Target, a bacterial response regulatory domain-containing protein (possibly one domain of a larger chain): METSPKSILIIDDEEAIVLLLTTIFGLYGYTSHSCTQPLHAFRMAEELKPDLIILDIAMPEKDGYEICVELKASPSTRNIPIIMLTALALNQDRRKGLEAGADGFVFKPFDPQVVMAEIGRLLS

Starting binder, a nanobody of 112 residues: EVQLVESGGGLVQAGGSLRLSCVASGIIVGKRLLAWYRQPPGNERDWVATIFGDIIMYADSVKGRFTVSRDNAKNTLYLQMNSLEPEDTATYYCWDLKGDIWGQGTLVTVSS

Computed backbone of the complex, before any changes:
């Protein structure tokens, strides 16, 4: 049995979303880290080496598609599963996320059961 | 033992209002992540709203019409439903995330 809990990095500039996700993940026994500054996201992922990343799409300065492409291009981070959070429920946003290498999707506002099911699928 | 009991459902005309209650035992409502879900007849259960502390999040289909609140003295969660539409017809459930416990549900029927 592994001696440390799995870790999740949350990349989202909305502090209320970060707090809610941190609370949900903590109740399921995960360790959470947050990045509210999208320009720092790649470096944090490299340093933390989380088991999974939750990545918001619509952020100022650098969108989640750009960050996803960077994470999937780097050998140090390309194997980390990425779930995209999207406020736009259009099929084209899903297609763009898949092209950027996303491993899963959750729409905002999110159903907690959908979030936990997607995490369970990717961390199995 | 955790139990959740919903009440307050009934028949209402479109445009009307209802307030649903979810009385909890075995937990403290103010210290739990709780949610409202609904199941329309013949369909899958749909998420309605989530509350944890002061954070409340609503599904887009109910935003602006439904309000979640709680009364800590009565250990009760509420769902105030305004401007009801026939599409809101469903059995409404409350859910405790940590215990994965559902109530038995309360039926809301909205007629046109």
């Amino acid at each position: 049995m592994e001696t440390s809990p799995k870790s999740i990095l949350i990349i989202d500039d909305e502090e209320a979303i970060v707090l809610l996700l941190t609370t949900i993940f903590g109740l399921y026994g995960y360790t959470s880290h947050s990045c509210t500054q999208p320009l720092h996201a790649f470096r944090m992922a490299e340093e933390l080496k989380p088991d999974l990343i939750i990545l918001d799409i619509a952020m100022p300065e650098k969108d989640g598609y750009e960050i996803c492409v960077e994470l999937k291009a780097s050998p140090s981070t390309r194997n980390i599963p990425i779930i995209m959070l999207t406020a736009l429920a259009l099929n084209q946003d899903r297609r763009k996320g898949l092209e950027a290498g996303a491993d899963g999707f959750v729409f905002k506002p999110f159903d907690p059961q959908v979030v936990m099911a997607e995490i369970g699928r990717l961390l199995s | 033992e955790v139990q959740l009991v919903e009440s307050g459902g009934g028949l209402v005309q479109a445009g009307g209002s209802l307030r649903l209650s979810c009385v909890a035992s075995g937990i403290i409502v103010g210290k739990r992540l709780l949610a409202w879900y609904r199941q329309p007849p013949g369909n899958e259960r749909d998420w309605v709203a989530t509350i944890f502390g002061d954070i409340i999040m609503y599904a887009d289909s109910v935003k602006g019409r439904f309000t979640v609140s709680r009364d800590n003295a009565k250990n009760t969660l509420y769902l105030q439903m305004n401007s009801l539409e026939p599409e809101d017809t469903a059995t409404y459930y409350c859910w405790d995330l940590k215990g994965d416990i559902w109530g038995q549900g309360t039926l809301v029927t909205v007629s046109s």

The site on the target has two parts. One is a largely hydrophobic helical face that includes Ala16, Leu19, Leu20, Thr23, Ile24, Leu27 and Tyr28. The other is the loop of Pro109, Phe110 and Asp111, which runs into a helix at Pro112 and Gln113. The nanobody meets the site with its three CDR loops and with framework residues, notably Tyr37 and Trp47. Numbering is sequential along each chain and follows no antibody scheme.

Every structure and outcome here is computed, and none is measured. Each candidate carries one or more binder substitutions and is compared with the incumbent, the best design up to that point.

What does p.Ile55Leu, in CDR2, do to the starting design?

Prediction: The candidate scores below the incumbent. Binder Ile55 rests against target Leu19, and with leucine there the complex cannot be modelled with confidence. The two side chains are equally large and similarly hydrophobic, so the difference may lie in shape: isoleucine branches at the beta carbon, next to the backbone, and leucine one carbon further out.

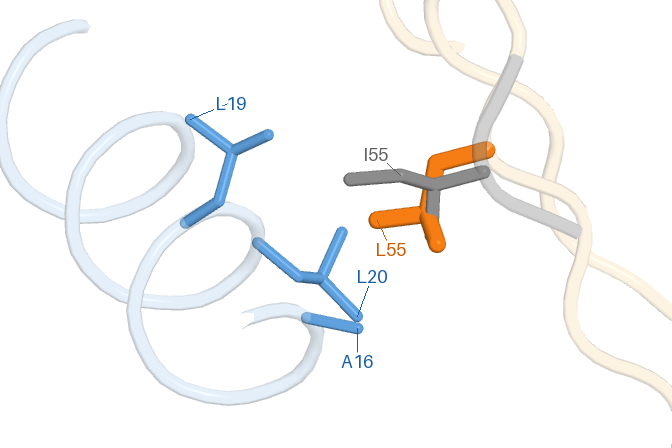
The p.Ile55Leu substitution beside target Ala16, Leu19 and Leu20, with the old side chain gray, the new one orange and target residues blue. Throughout, dashed lines are the polar contacts of just the one model drawn; the text goes by what most predictions agree on, which may be fewer bonds.

How does p.Met57Ala, also in CDR2, fare?

Prediction: Predicted binding is much weaker. Binder Met57 spans both parts of the site, touching target Leu20, Pro109 and Phe110. The alanine candidate has no reliable placement, plausibly because a lone methyl group leaves that space unfilled.

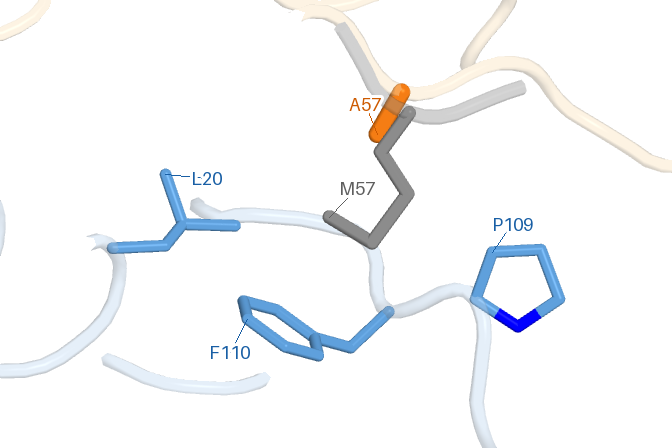
The p.Met57Ala substitution with target Leu20, Pro109 and Phe110.

What follows from p.Leu33Gly in CDR1?

Prediction: It is strongly disfavored by the calculation. Binder Leu33 lies on target Leu20 and Ile24, and without it no dependable binding mode emerges. Glycine probably removes useful hydrophobic cover, and it may also loosen the loop.

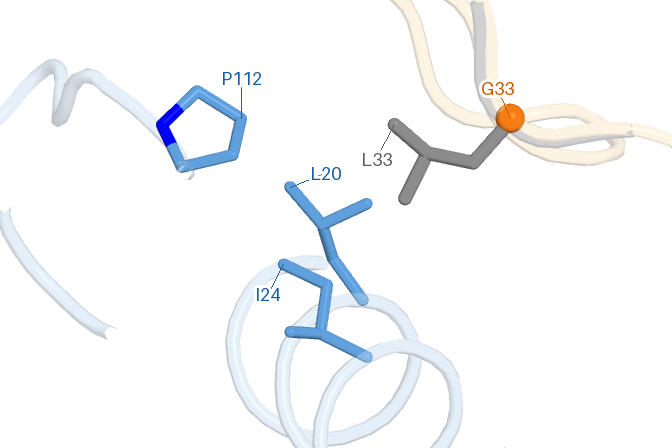
The p.Leu33Gly variant laid onto the earlier design's pose, with target Leu20, Ile24 and Pro112.

How does p.Met57Gln compare with the incumbent?

Prediction: It comes out ahead and becomes the incumbent. Binder Gln57 still touches target Leu20 and Pro109 but gives up Phe110, and binder Asp60 loses its contact with Pro109. These losses do not explain the gain. Glutamine keeps the reach that alanine lacks, and its polar tip may suit a position near the target loop's backbone.

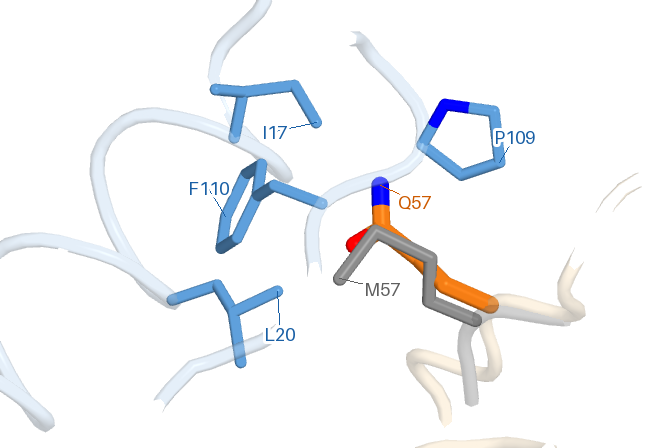
The p.Met57Gln substitution with target Ile17, Leu20, Pro109 and Phe110.

With Gln57 in place, what is the effect of p.Phe52Leu in CDR2?

Prediction: The substitution is predicted to be advantageous and is carried forward. Binder Phe52 leans on target Thr23, whereas Leu52 reaches both Thr23 and Leu20. A smaller, branched side chain appears to settle against this helix better than a flat ring.

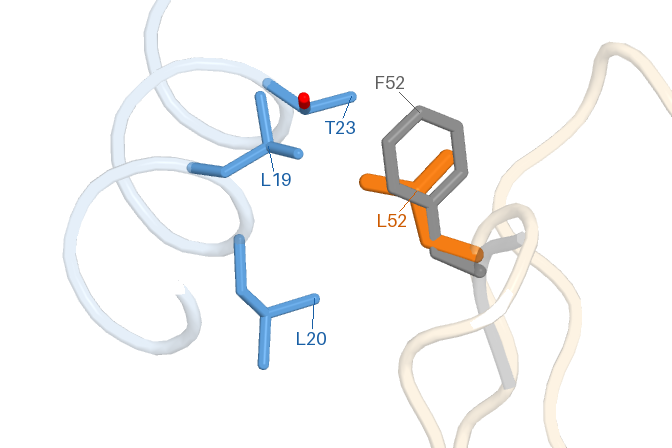
The p.Phe52Leu substitution with target Leu19, Leu20 and Thr23.

Where does p.Tyr58Trp, in CDR2, leave the design?

Prediction: It scores about level with the incumbent and is not adopted. Either aromatic residue only grazes target Pro109, so the larger ring seems to have little to engage. Elsewhere, binder Trp95 loses a contact with target Pro112, at no evident cost.

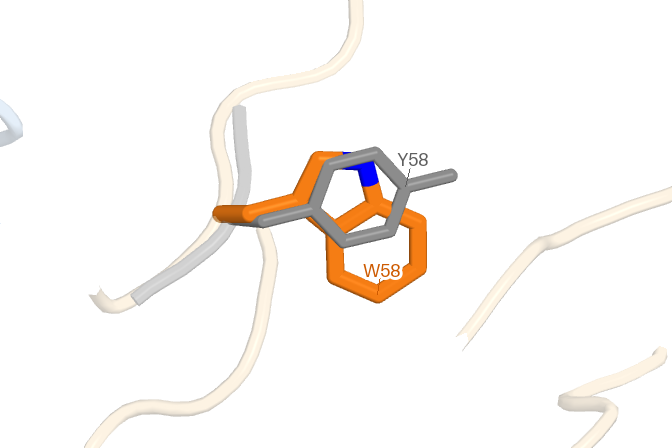
The p.Tyr58Trp substitution, with no target residue close enough to be drawn.

What happens with p.Thr50Arg in CDR2?

Prediction: The candidate falls far behind in the prediction. Binder Thr50 sits just at the edge of contact with target Leu20 and Pro112, and arginine leaves the docking uncertain. A long, charged side chain is probably hard to accommodate between these nonpolar residues.

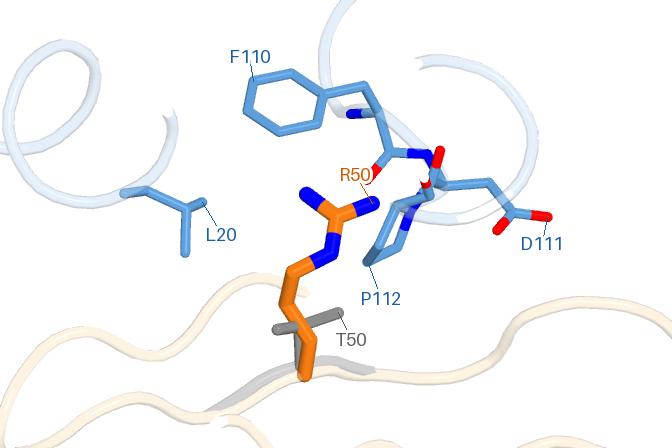
The p.Thr50Arg variant laid onto the earlier design's pose, with target Leu20, Phe110, Asp111 and Pro112.

And with p.Thr50Gln at the same position?

Prediction: It scores below the incumbent. Binder Gln50 forms a hydrogen bond to the backbone of target Phe110 and presses on Pro112, so the contacts look richer and do not account for the result. Fitting a longer polar group into this space may cost more than the bond returns.

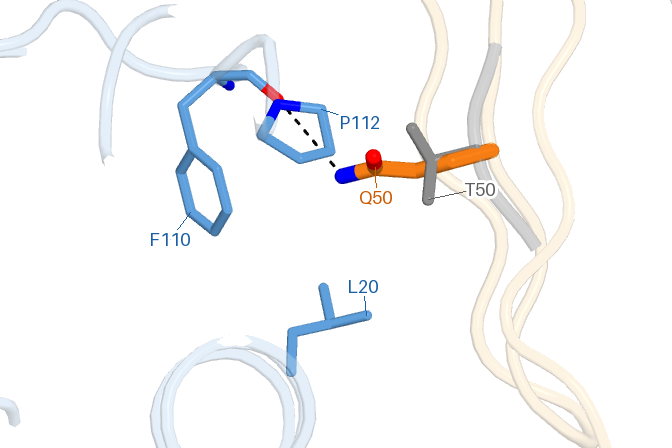
The p.Thr50Gln substitution with target Leu20, Phe110 and Pro112.

How does the calculation treat p.Leu33Met?

Prediction: The substitution is tolerated, with no clear gain, and Leu33 stays. Methionine keeps target Leu20 and Ile24 and adds Thr23. Binder Ile55 gains target Leu20, while binder Leu97 trades Ile24 and Leu27 for Pro112, which binder Trp95 releases. The hydrophobic packing seems to be redistributed without improving overall.

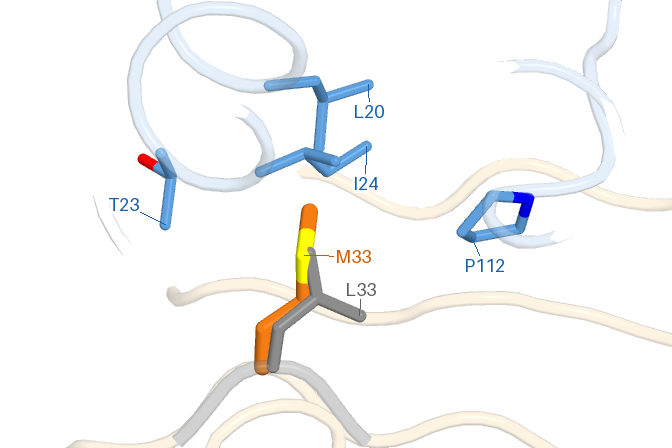
The p.Leu33Met substitution with target Leu20, Thr23, Ile24 and Pro112.

What does p.Leu97Tyr do in CDR3?

Prediction: It is predicted to be severely damaging. Binder Leu97 nestles among target Ile24, Leu27, Tyr28 and Met116, and the tyrosine candidate yields no trustworthy complex. This hydrophobic hollow may be too tight for a rigid ring tipped with a hydroxyl.

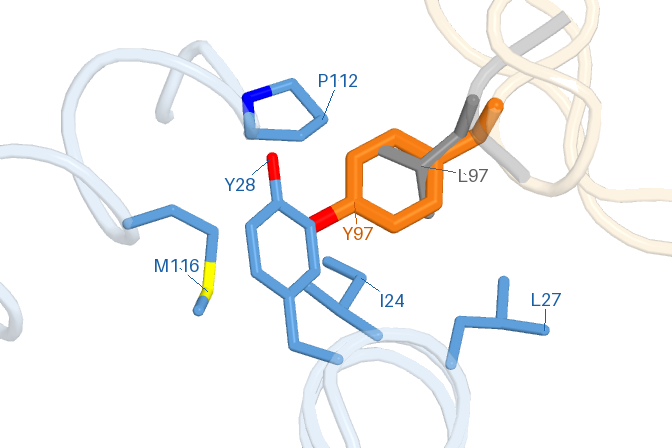
The p.Leu97Tyr substitution with target Ile24, Leu27, Tyr28, Pro112 and Met116.

What is the joint effect of p.Leu33Asn, p.Leu52Ile and p.Asp100Tyr, spread across the three CDRs?

Prediction: The candidate scores far below the incumbent, and its placement is uncertain. In the incumbent, binder Leu33 covers target Leu20 and Ile24, Leu52 covers Leu20 and Thr23, and Asp100 makes no lasting contact. Polar asparagine on a hydrophobic patch is a reasonable suspect, but none of these substitutions is tested alone.

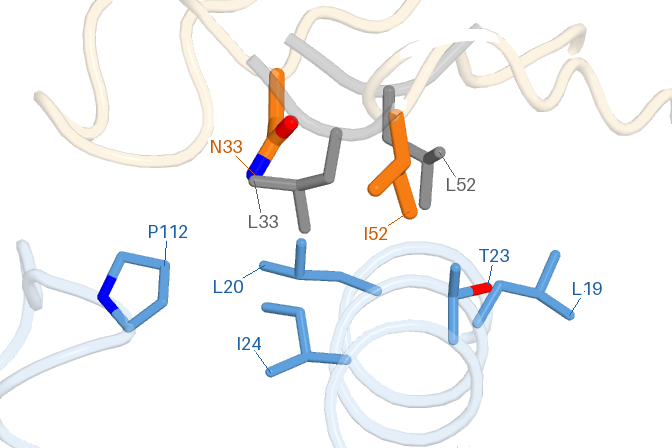
The p.Leu52Ile and p.Leu33Asn substitutions with target Leu19, Leu20, Thr23, Ile24 and Pro112.

How do p.Arg32Asn in CDR1, p.Tyr58Trp and p.Lys98Gly in CDR3 fare together?

Prediction: The combination is favored by the calculation, and all three enter the incumbent. Binder position 32 has no persistent target contact before or after, position 58 still skims target Pro109, and Gly98 only brushes the target's Leu27, on which Lys98 lay. Binder Leu33 gains target Thr23 and Leu97 gains Pro112, while Trp95 loses Pro112 and Trp102 loses Gln113.

Removing two positive charges, or freeing CDR3 with a glycine, might let the loops settle differently. Trp58 alone makes no clear difference, and the gain cannot be assigned to any one substitution.

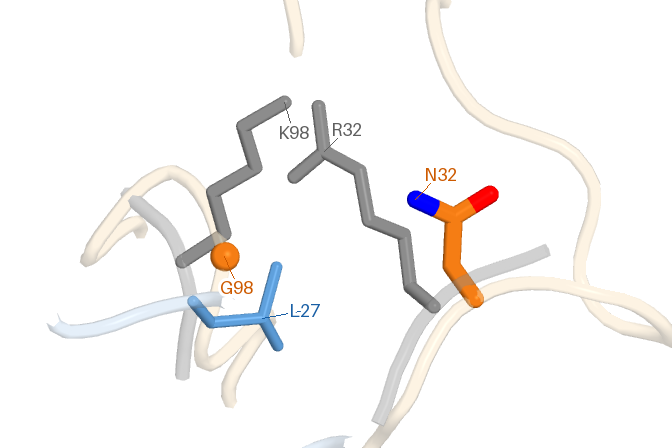
The p.Lys98Gly and p.Arg32Asn substitutions with target Leu27.

In this background, what does the reversal p.Leu52Phe do?

Prediction: Predicted binding is weaker, so Leu52 remains. Phenylalanine keeps target Thr23 but loses Leu20, and a new contact between binder Ile55 and Leu20 evidently does not compensate. Leucine is thus preferred over phenylalanine in both backgrounds.

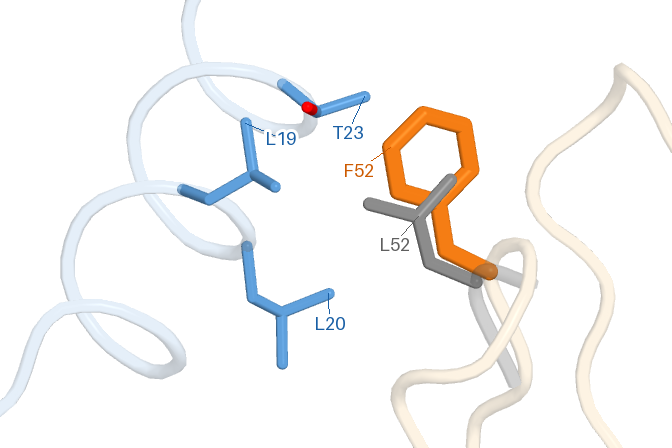
The p.Leu52Phe substitution with target Leu19, Leu20 and Thr23.

What comes of p.Thr50Ser?

Prediction: It is heavily disfavored. In the current incumbent, binder Thr50 sits against target Pro112, which serine hardly reaches. Binder Leu33 also loses target Thr23, although Gln57 gains Pro109. Serine lacks only threonine's methyl group, so that group probably fills a small but important space. Together with the arginine and glutamine results, this suggests a narrow size requirement.

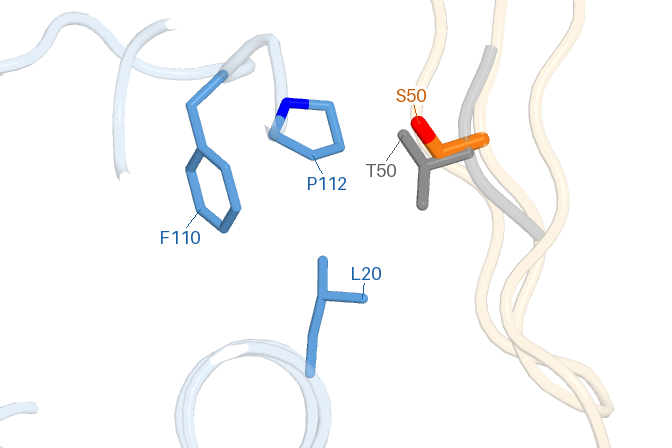
The p.Thr50Ser substitution with target Leu20, Phe110 and Pro112.

How does p.Ile55Val compare?

Prediction: Predicted binding is essentially unchanged, and Ile55 is retained. Isoleucine now touches target Ala16 and Leu19, while the shorter valine keeps only Ala16. Binder Gln57 gains contact with target Phe110, including a hydrogen bond to its backbone, which may offset the loss. Valine shares the beta branch that leucine lacks, supporting the idea that shape matters here.

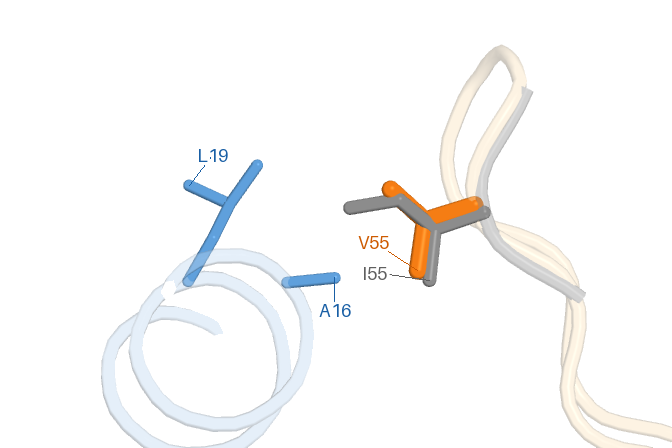
The p.Ile55Val substitution with target Ala16 and Leu19.

What results from combining p.Thr50Ser, p.Ile55Val and p.Leu97Arg?

Prediction: This candidate comes out far behind, with no convincing docked arrangement. It alters the binder residues that meet target Pro112 (Thr50), Ala16 and Leu19 (Ile55), and Leu27, Tyr28 and Pro112 (Leu97). A charge in the hollow around position 97 is plausibly harmful, but Ser50 is already very damaging alone, so arginine's share is unknown.

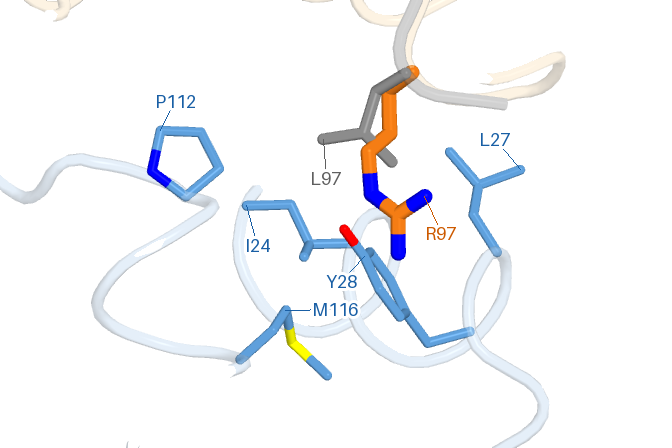
The variant containing p.Leu97Arg laid onto the earlier design's pose, with target Ile24, Leu27, Tyr28, Pro112 and Met116.

How do p.Leu52Thr, p.Gln57Leu and p.Trp58Tyr, all in CDR2, perform as a set?

Prediction: Predicted binding is far weaker, and the binder's position cannot be established. Binder Leu52 and Gln57 both touch target Leu20 in the incumbent, with Leu52 also on Thr23, while Trp58 is marginal to Pro109. Changing both partners of Leu20 at once may undo that packing, though the individual effects cannot be separated.

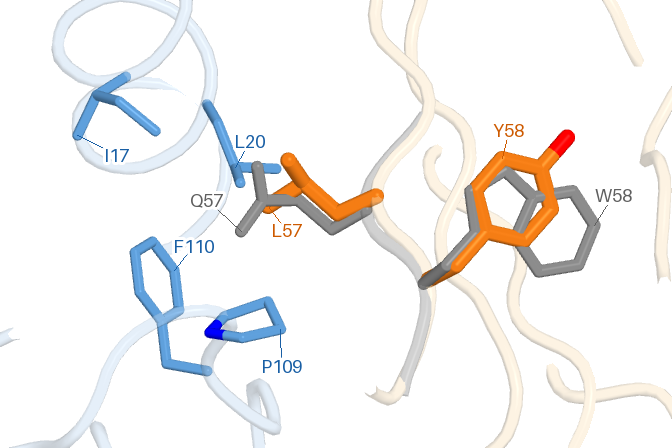
The p.Gln57Leu and p.Trp58Tyr substitutions with target Ile17, Leu20, Pro109 and Phe110.

What is the effect of p.Leu33Ile?

Prediction: It is tolerated but brings no advantage, so the incumbent stands. Isoleucine keeps leucine's contacts with target Thr23 and Ile24 and adds Leu27, while binder Thr50 loses Pro112. As with methionine, a hydrophobic side chain of similar bulk appears to serve about equally well.

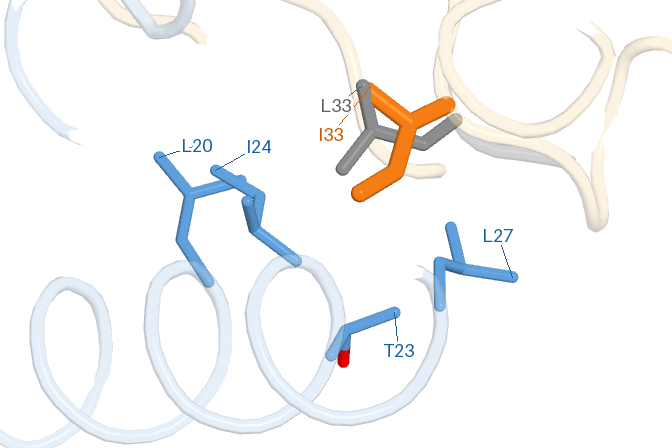
The p.Leu33Ile substitution with target Leu20, Thr23, Ile24 and Leu27.

The best design overall carries p.Arg32Asn, p.Phe52Leu, p.Met57Gln, p.Tyr58Trp and p.Lys98Gly. It scores far above the starting nanobody, and its interface is modelled with confidence.

Final binder: EVQLVESGGGLVQAGGSLRLSCVASGIIVGKNLLAWYRQPPGNERDWVATILGDIIQWADSVKGRFTVSRDNAKNTLYLQMNSLEPEDTATYYCWDLGGDIWGQGTLVTVSS

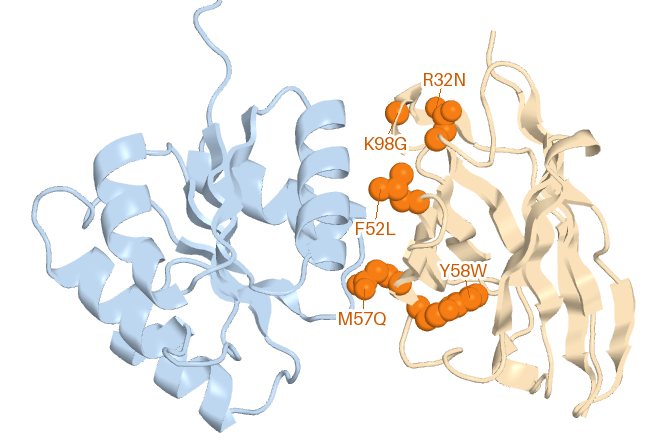
The whole final complex, with the target pale blue, the binder pale orange and the side chains that differ from the start as orange spheres.

Against the target's helical face, the predictions favor aliphatic side chains of well-matched shape. Binder position 33, over target Thr23 and Ile24, accepts leucine, methionine or isoleucine. Position 52 prefers leucine to phenylalanine against target Leu20 and Thr23, and position 55 suits beta-branched isoleucine or valine near target Ala16. Leucine is the best residue tried at position 97, against target Leu27, Tyr28 and Pro112.

Between the two parts of the site, the calculation favors compact threonine at binder position 50, beside target Pro112, and long, neutral, polar glutamine at 57, beside target Leu20. Asn32, Trp58 and Gly98 are favored only as a group.

Around the target loop, binder Tyr37 hydrogen-bonds to Asp111 and touches Gln113, Trp47 covers Pro109 through Pro112, Asp60 meets Pro109, and Trp95 meets Gln113. These binder residues are never varied, so the case for keeping them rests on their modelled contacts alone.

The predictions argue against stripping the side chain at binder position 33 or 57, placing leucine at 55 or tyrosine at 97, and replacing Thr50 with smaller serine or longer glutamine or arginine. An extra contact or hydrogen bond is not enough to make a substitution favored: at this site, fit appears to matter more.